The target is the UPF0102 protein DFP79_2737 from Marinomonas.

Target sequence: MLKLLSSFKEKKHSNKRIKSGDQAEHFAAVFLERSGLRVIGRNFHSRYGEIDIICMEGDVVVFVEVKFRKNHSRGKAIESITPSKLNKILLTAQFWIKKHKHEHSPIRFDAVTFDQTIDENSLNWFKAII

Starting nanobody, numbered sequentially along the chain: QVQLVESGGSLVQPGGSLRLSCAASGRTSSIAVMGWFRQAPGKEREFVAAILFIINRANYADSAKGRFTLSRDNTKNTVYLQMNSLKPDDTAVYYCAAAENPLGAYLPEGYDYWGQGTQVTVSS

A model of the two together, with the target as the first chain:
Amino acid sequence: MLKLLSSFKEKKHSNKRIKSGDQAEHFAAVFLERSGLRVIGRNFHSRYGEIDIICMEGDVVVFVEVKFRKNHSRGKAIESITPSKLNKILLTAQFWIKKHKHEHSPIRFDAVTFDQTIDENSLNWFKAII
Amino acid sequence: QVQLVESGGSLVQPGGSLRLSCAASGRTSSIAVMGWFRQAPGKEREFVAAILFIINRANYADSAKGRFTLSRDNTKNTVYLQMNSLKPDDTAVYYCAAAENPLGAYLPEGYDYWGQGTQVTVSS
């Protein structure tokens, strides 16, 4: 019992201290699946950048950027997605599309943001940001 | 900075076709997206289509899908909107727009530069 509680405590501490972005991404993935999307990929990397979550909504391939902004934000999390970041997302998505033979599929780019806390009340889902 | 000039707006019968052009001039090297919006009298300006330059891919409003095609002339800073199967509901002033940041390309607020518009009238 004591060893199990200690293990749970260390996991929870590690996740909170180091992995706020991982917690936000996980929460977003669960939320998107509850909303009817099918998560088909996570953390896809290219030499240009990365895509946090990749989903299907029907025939539409949805590329999702997840942002968490804690108490030091001067603005909303959506405003921290820069033009440079968007270009990296676009190039990485194009690579994914070619690799997975989705050149003819409709695509969409969404953002899921969390302002201050990682919970459903702080979650904003921005569809078609590009 | 950047100037946008639309052309091709006309009066056409229902079921007809039109091709709109938008030529960009000036400091065009930083443009990441060009698109078309339309505004009917008494209504807000609404998204029609946009093309993302870096991946050369067009997105369409639901009302345009299957009828309109947005393309880009790679040798010129010009985009074209081919409009087929036109309906009276397509009657509007069509505006070309361009932005350096592709964020919010679905919304008028996402665009930095606007043309003066070209009138499209679809009437029986």
């Amino acid at each position: 019992m004591l060893k199990l509680l200690s293990s749970f405590k260390e996991k929870k501490h590690s996740n909170k201290r180091i992995k706020s972005g991982d917690q936000a991404e996980h929460f977003a993935a669960v939320f998107l699946e509850r909303s009817g999307l099918r998560v088909i990929g996570r953390n896809f990397h290219s030499r240009y950048g990365e895509i946090d979550i990749i989903c299907m909504e029907g025939d539409v391939v949805v590329f999702v950027e997840v942002k968490f902004r804690k108490n030091h934000s001067r603005g909303k999390a959506i405003e921290s997605i820069t033009p440079s970041k968007l270009n990296k997302i676009l190039l990485t998505a194009q690579f994914w599309i070619k690799k997975h033979k989705h050149e003819h599929s409709p695509i969409r780019f969404d953002a899921v943001t969390f302002d201050q806390t990682i919970d459903e009340n702080s979650l904003n889902w921005f569809k078609a940001i590009i | 900075q950047v100037q946008l000039v639309e052309s091709g707006g006309s009066l056409v019968q229902p079921g007809g076709s039109l091709r709109l052009s938008c030529a960009a001039s000036g400091r065009t090297s930083s443009i990441a997206v060009m698109g078309w919006f339309r505004q009917a009298p008494g209504k807000e300006r609404e998204f029609v289509a946009a093309i993302l330059f870096i991946i050369n891919r067009a997105n369409y409003a639901d009302s345009a899908k299957g009828r309109f095609t947005l393309s880009r002339d790679n040798t010129k800073n010009t985009v074209y909107l081919q409009m087929n199967s036109l309906k009276p509901d397509d009657t509007a002033v069509y505006y070309c727009a361009a932005a350096e940041n592709p964020l919010g390309a679905y919304l008028p607020e996402g665009y930095d530069y606007w043309g003066q518009g070209t009138q499209v009238t679809v009437s029986s």

All structures and binding outcomes here are computed predictions, not laboratory measurements.

## Round 1: Position 105

Q: What does A105->I do in the binder's CDR3 loop?

A: It ranks higher and becomes the running best. Alanine only grazes target I129 and I130, whereas the larger isoleucine packs against I130. Its neighbours gain contacts too: binder P102 meets target L90, and binder Y106 rests on target I130 and hydrogen-bonds to its backbone.

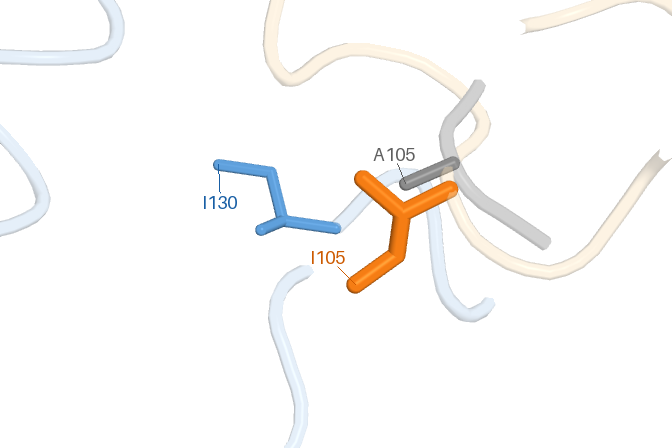
A105->I beside target I130, with the old side chain gray, the new one orange and the target blue. Only one of the repeated predictions is pictured each time, with dashes for its possible hydrogen bonds; a bond that most other predictions lack is treated as absent in the text.

## Round 2: Position 103

Q: How does L103->R fare in the same loop?

A: It is predicted to bind far worse. Leucine lies against target L86 and I129, while the arginine variant has no reliable pose. A charged group probably suits this hydrophobic patch poorly.

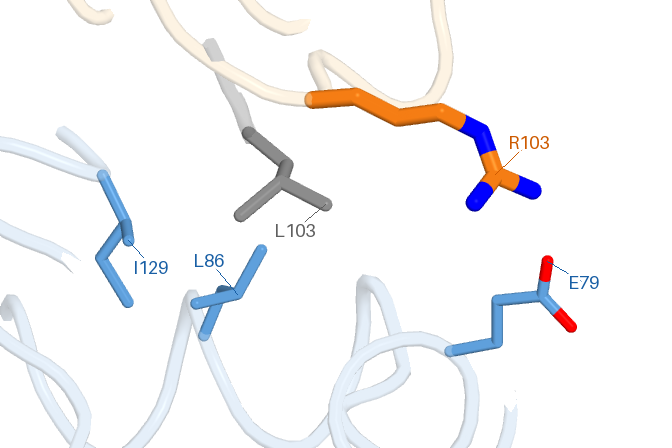
L103->R laid onto the earlier pose, with target E79, L86 and I129.

## Round 3: Position 104

Q: What happens with G104->N in CDR3?

A: The design ranks far lower. Both residues make a backbone-to-backbone hydrogen bond with target I129, so the contacts don't explain the drop. The loop may need a shape that glycine adopts more easily.

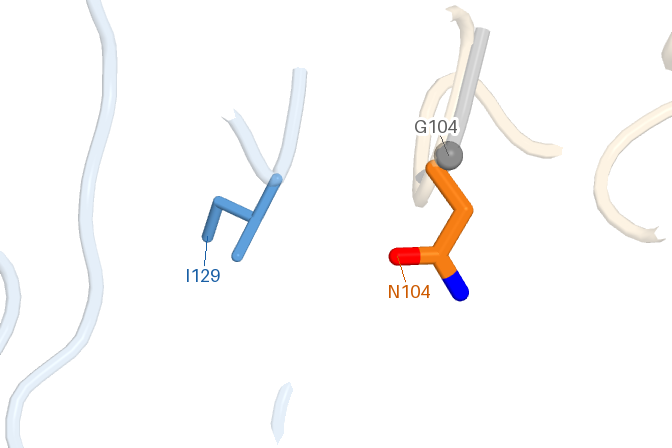
G104->N beside target I129.

## Round 4: Positions 52, 57 and 106

Q: What about L52->V + R57->H + Y106->A, across CDR2 and CDR3?

A: The variant is far less likely to bind, by the model, and cannot be placed with confidence. In the running best, binder L52 touches target I130, and binder Y106 covers target A128 and I130. Binder R57 lies against target I107 and hydrogen-bonds to the backbone of target S105. All three side chains shorten together, so none can be singled out.

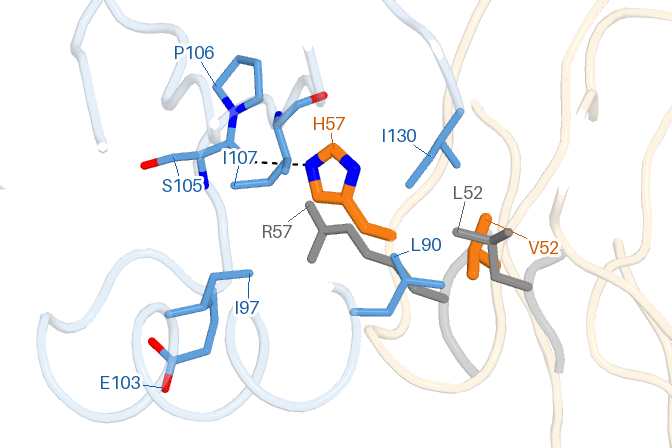
R57->H and L52->V, with target residues including L90, S105, I107 and I130.

## Round 5: Positions 54, 55 and 100

Q: Where does I54->L + I55->R + E100->K rank?

A: Far lower, with no dependable pose. The two CDR2 isoleucines sit on a target helix at L90 and L91, while E100 in CDR3 has no steady partner. Arginine beside those leucines is a plausible culprit, but this round doesn't isolate it.

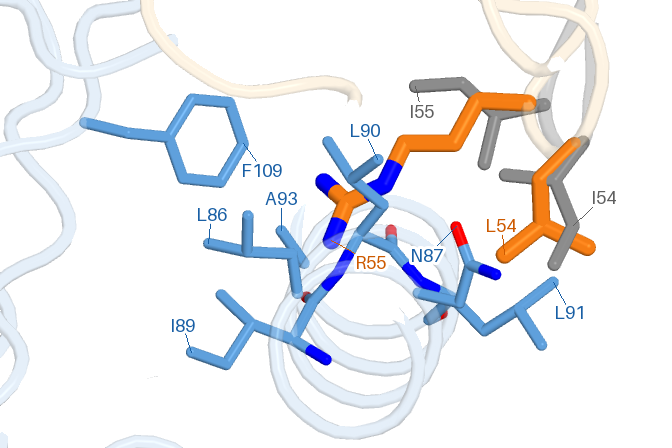
I55->R and I54->L laid onto the earlier pose, near target N87, L90 and L91.

## Round 6: Position 106

Q: How does the model judge Y106->E in CDR3?

A: Predicted binding is far worse. Tyrosine contacts target A128 and I130 and hydrogen-bonds to the latter's backbone, but with glutamate no convincing pose emerges. Negative charge may be unwelcome beside these nonpolar residues at the end of the target chain.

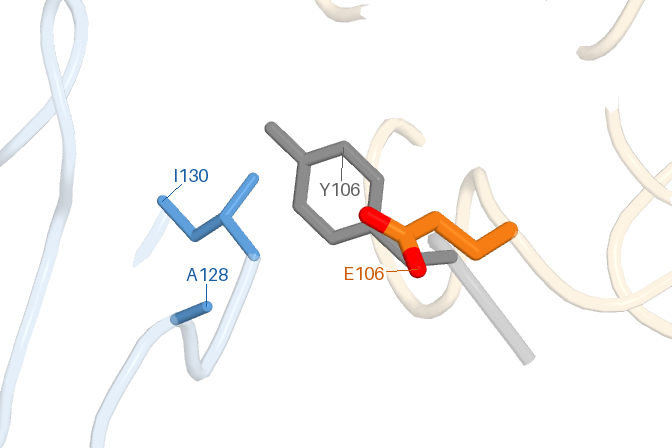
Y106->E beside target A128 and I130.

## Round 7: Position 103 again

Q: What does L103->M bring to CDR3?

A: It is predicted to bind better, and joins A105->I in the running best. Methionine keeps leucine's contacts with target L86 and I129 and adds I81. Like arginine it is long and flexible, but it carries no charge, which probably lets it settle into this greasy patch.

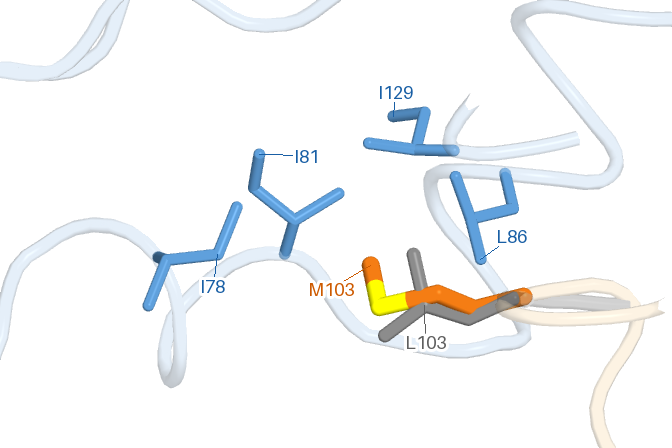
L103->M among target I78, I81, L86 and I129.

## Round 8: Positions 52, 104 and 105

Q: What follows from L52->G + G104->R + I105->G?

A: The design ranks far lower, and its placement is uncertain. The new glycines remove CDR2 and CDR3 side chains that both lean on target I130, while arginine replaces the glycine whose backbone pairs with target I129. Lost packing and an altered loop shape could both contribute.

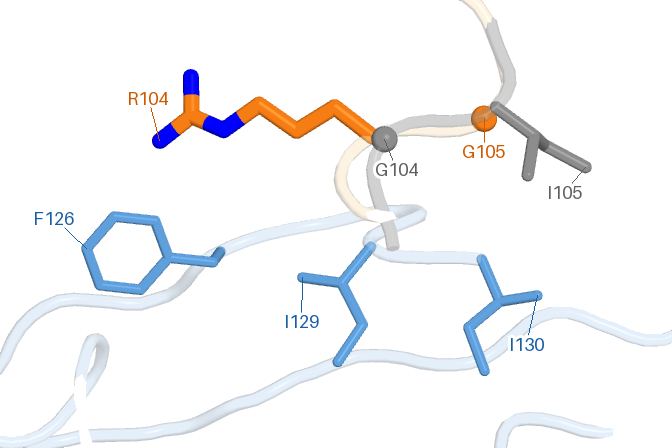
G104->R and I105->G laid onto the earlier pose, with target F126, I129 and I130.

## Round 9: Position 101

Q: How does N101->D play out in CDR3?

A: By the model, binding becomes far less likely. Asparagine rests against target P83, whereas the aspartate variant finds no trustworthy pose. The two are almost the same size, which points to the new charge or the lost hydrogen-bond donor.

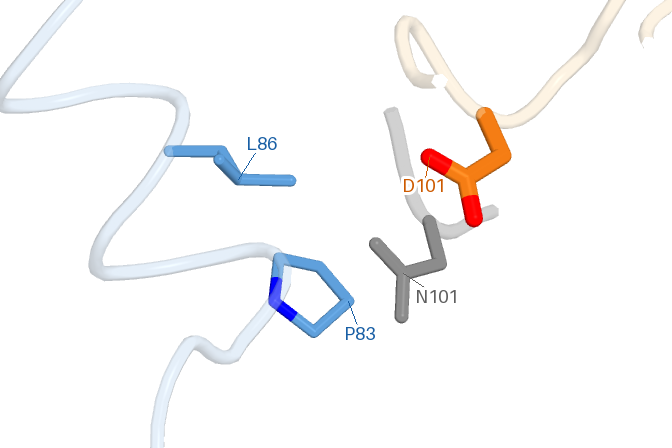
N101->D beside target P83 and L86.

## Round 10: Positions 32, 54 and 102

Q: What about A32->N + I54->L + P102->V, one mutation in each CDR?

A: The trio ranks higher, and all three enter the running best. Binder V102 keeps proline's contacts with target L86 and L90 and trades P83 for I130. Binder L54 holds target N87 but loses L90 and L91. Binder N32 just brushes target N87, where alanine had no steady contact, and binder R57 regains a hydrogen bond to the backbone of target E103. This round alone cannot assign the credit.

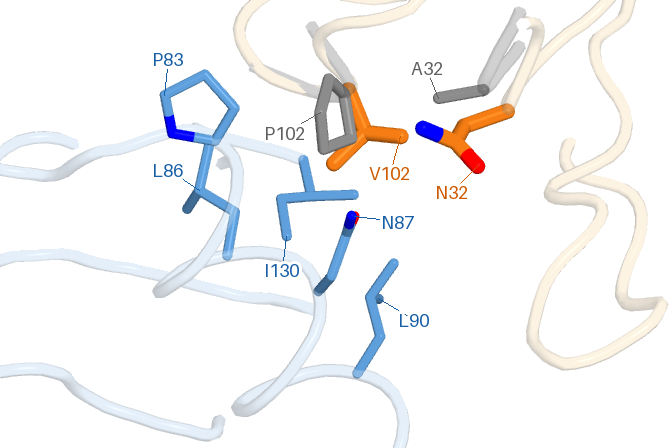
P102->V and A32->N, with target P83, L86, N87, L90 and I130.

## Round 11: Position 105 again

Q: How does I105->L compare in CDR3?

A: It is predicted to bind far worse. Leucine still touches target I130, and binder L54 gains target L91. However, binder Y106 loses its packing and hydrogen bond with target I130, and binder M103 loses target I81. Isoleucine's branch near the backbone may help position the surrounding loop.

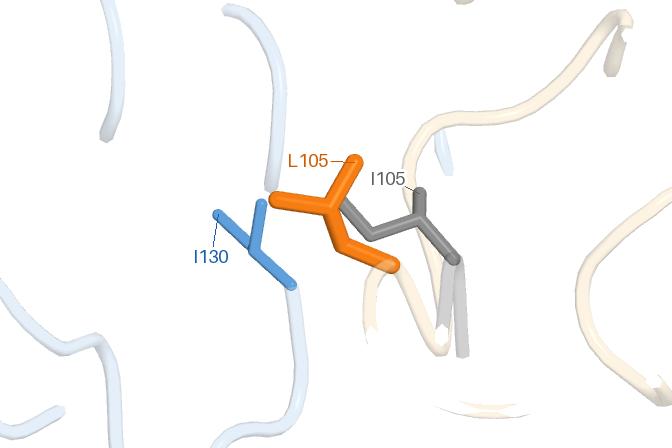
I105->L beside target I130.

## Round 12: Position 102

Q: What does V102->P, restoring the original CDR3 residue, do?

A: It ranks far lower. Proline keeps target L86 and L90 but misses I130, although binder L54 picks up target L91. This isolates one mutation from round 10: valine matters in the running best, plausibly because it bridges the target's helix and its terminal I130.

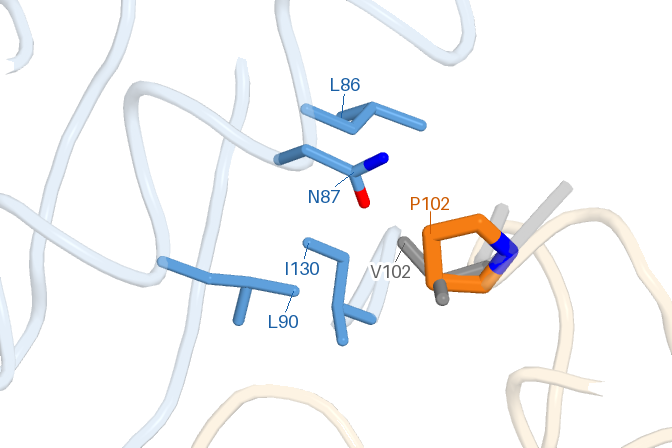
V102->P among target L86, N87, L90 and I130.

## Round 13: Position 54

Q: How does L54->W fare in CDR2?

A: The model finds it far less likely to bind. Leucine sits against target N87, and with tryptophan the complex has no clear arrangement. The double ring may be too bulky beside the helix.

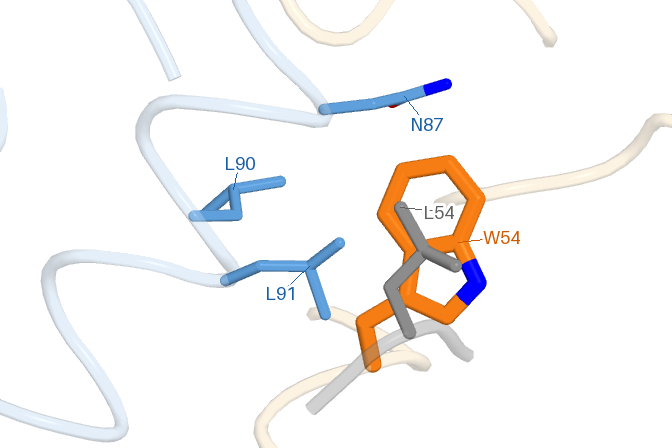
L54->W beside target N87, L90 and L91.

## Round 14: Glutamine at 106

Q: What comes of Y106->Q in CDR3?

A: It ranks about the same, and the running best keeps tyrosine. Glutamine only skims target A128 and I130, without tyrosine's hydrogen bond, so the ring and that bond appear dispensable. Because glutamine resembles an uncharged glutamate, charge looks the likelier problem in round 6.

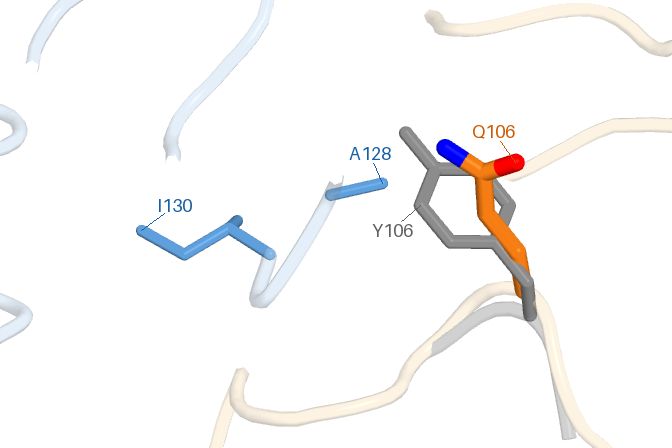
Y106->Q beside target A128 and I130.

## Round 15: Proline at 106

Q: And Y106->P?

A: This mutation is predicted to bind far worse. Proline grazes target A128 and loses I130, while binder M103 slips off target I81. Since glutamine manages with little contact, proline's constraint on the backbone is the more probable cause.

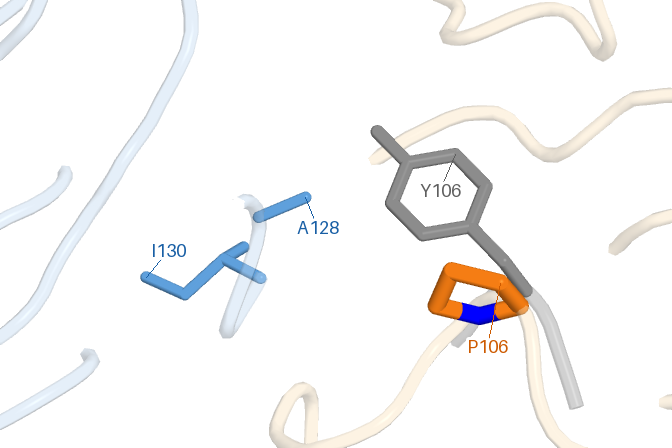
Y106->P beside target A128 and I130.

## The overall best

The best design comes from round 10 and carries A32->N + I54->L + P102->V + L103->M + A105->I. It ranks far higher than the start, with a confidently predicted interface.

Final sequence: QVQLVESGGSLVQPGGSLRLSCAASGRTSSINVMGWFRQAPGKEREFVAAILFLINRANYADSAKGRFTLSRDNTKNTVYLQMNSLKPDDTAVYYCAAAENVMGIYLPEGYDYWGQGTQVTVSS

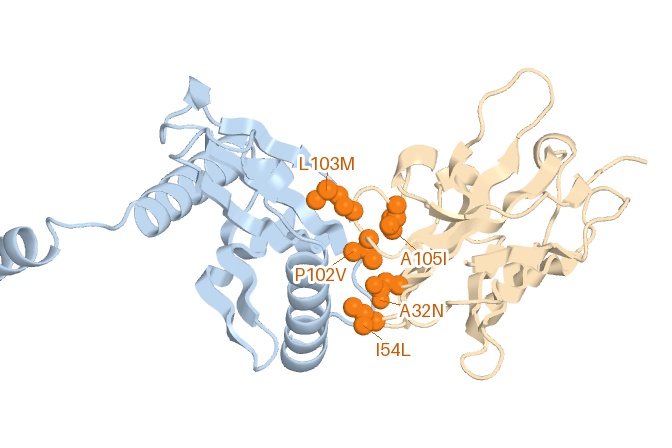
The final complex, with the target pale blue, the binder pale orange and the changed side chains as orange spheres.

## What this target wants

The predictions favor closely fitted hydrophobic side chains over target I81, L86, L90 and I130. CDR3 supplies much of that cover, with valine at 102, methionine at 103 and isoleucine at 105, where even leucine falls far short. They also favor asparagine at binder 101, glycine at 104 pairing with the backbone of target I129, and either tyrosine or glutamine at binder 106.

In CDR2, L52 reaches target L90 and I130, and binder L54 meets target N87. Binder I55 lies on target L90 and Q94, while binder R57 hydrogen-bonds to the backbone of target E103 and S105. Binder positions 52, 55 and 57 change only in combinations, so their individual needs are less certain.

The model's results argue against the charges tried at binder 101, 103 and 106, proline at 102 or 106, tryptophan at 54, and replacing the glycine at 104.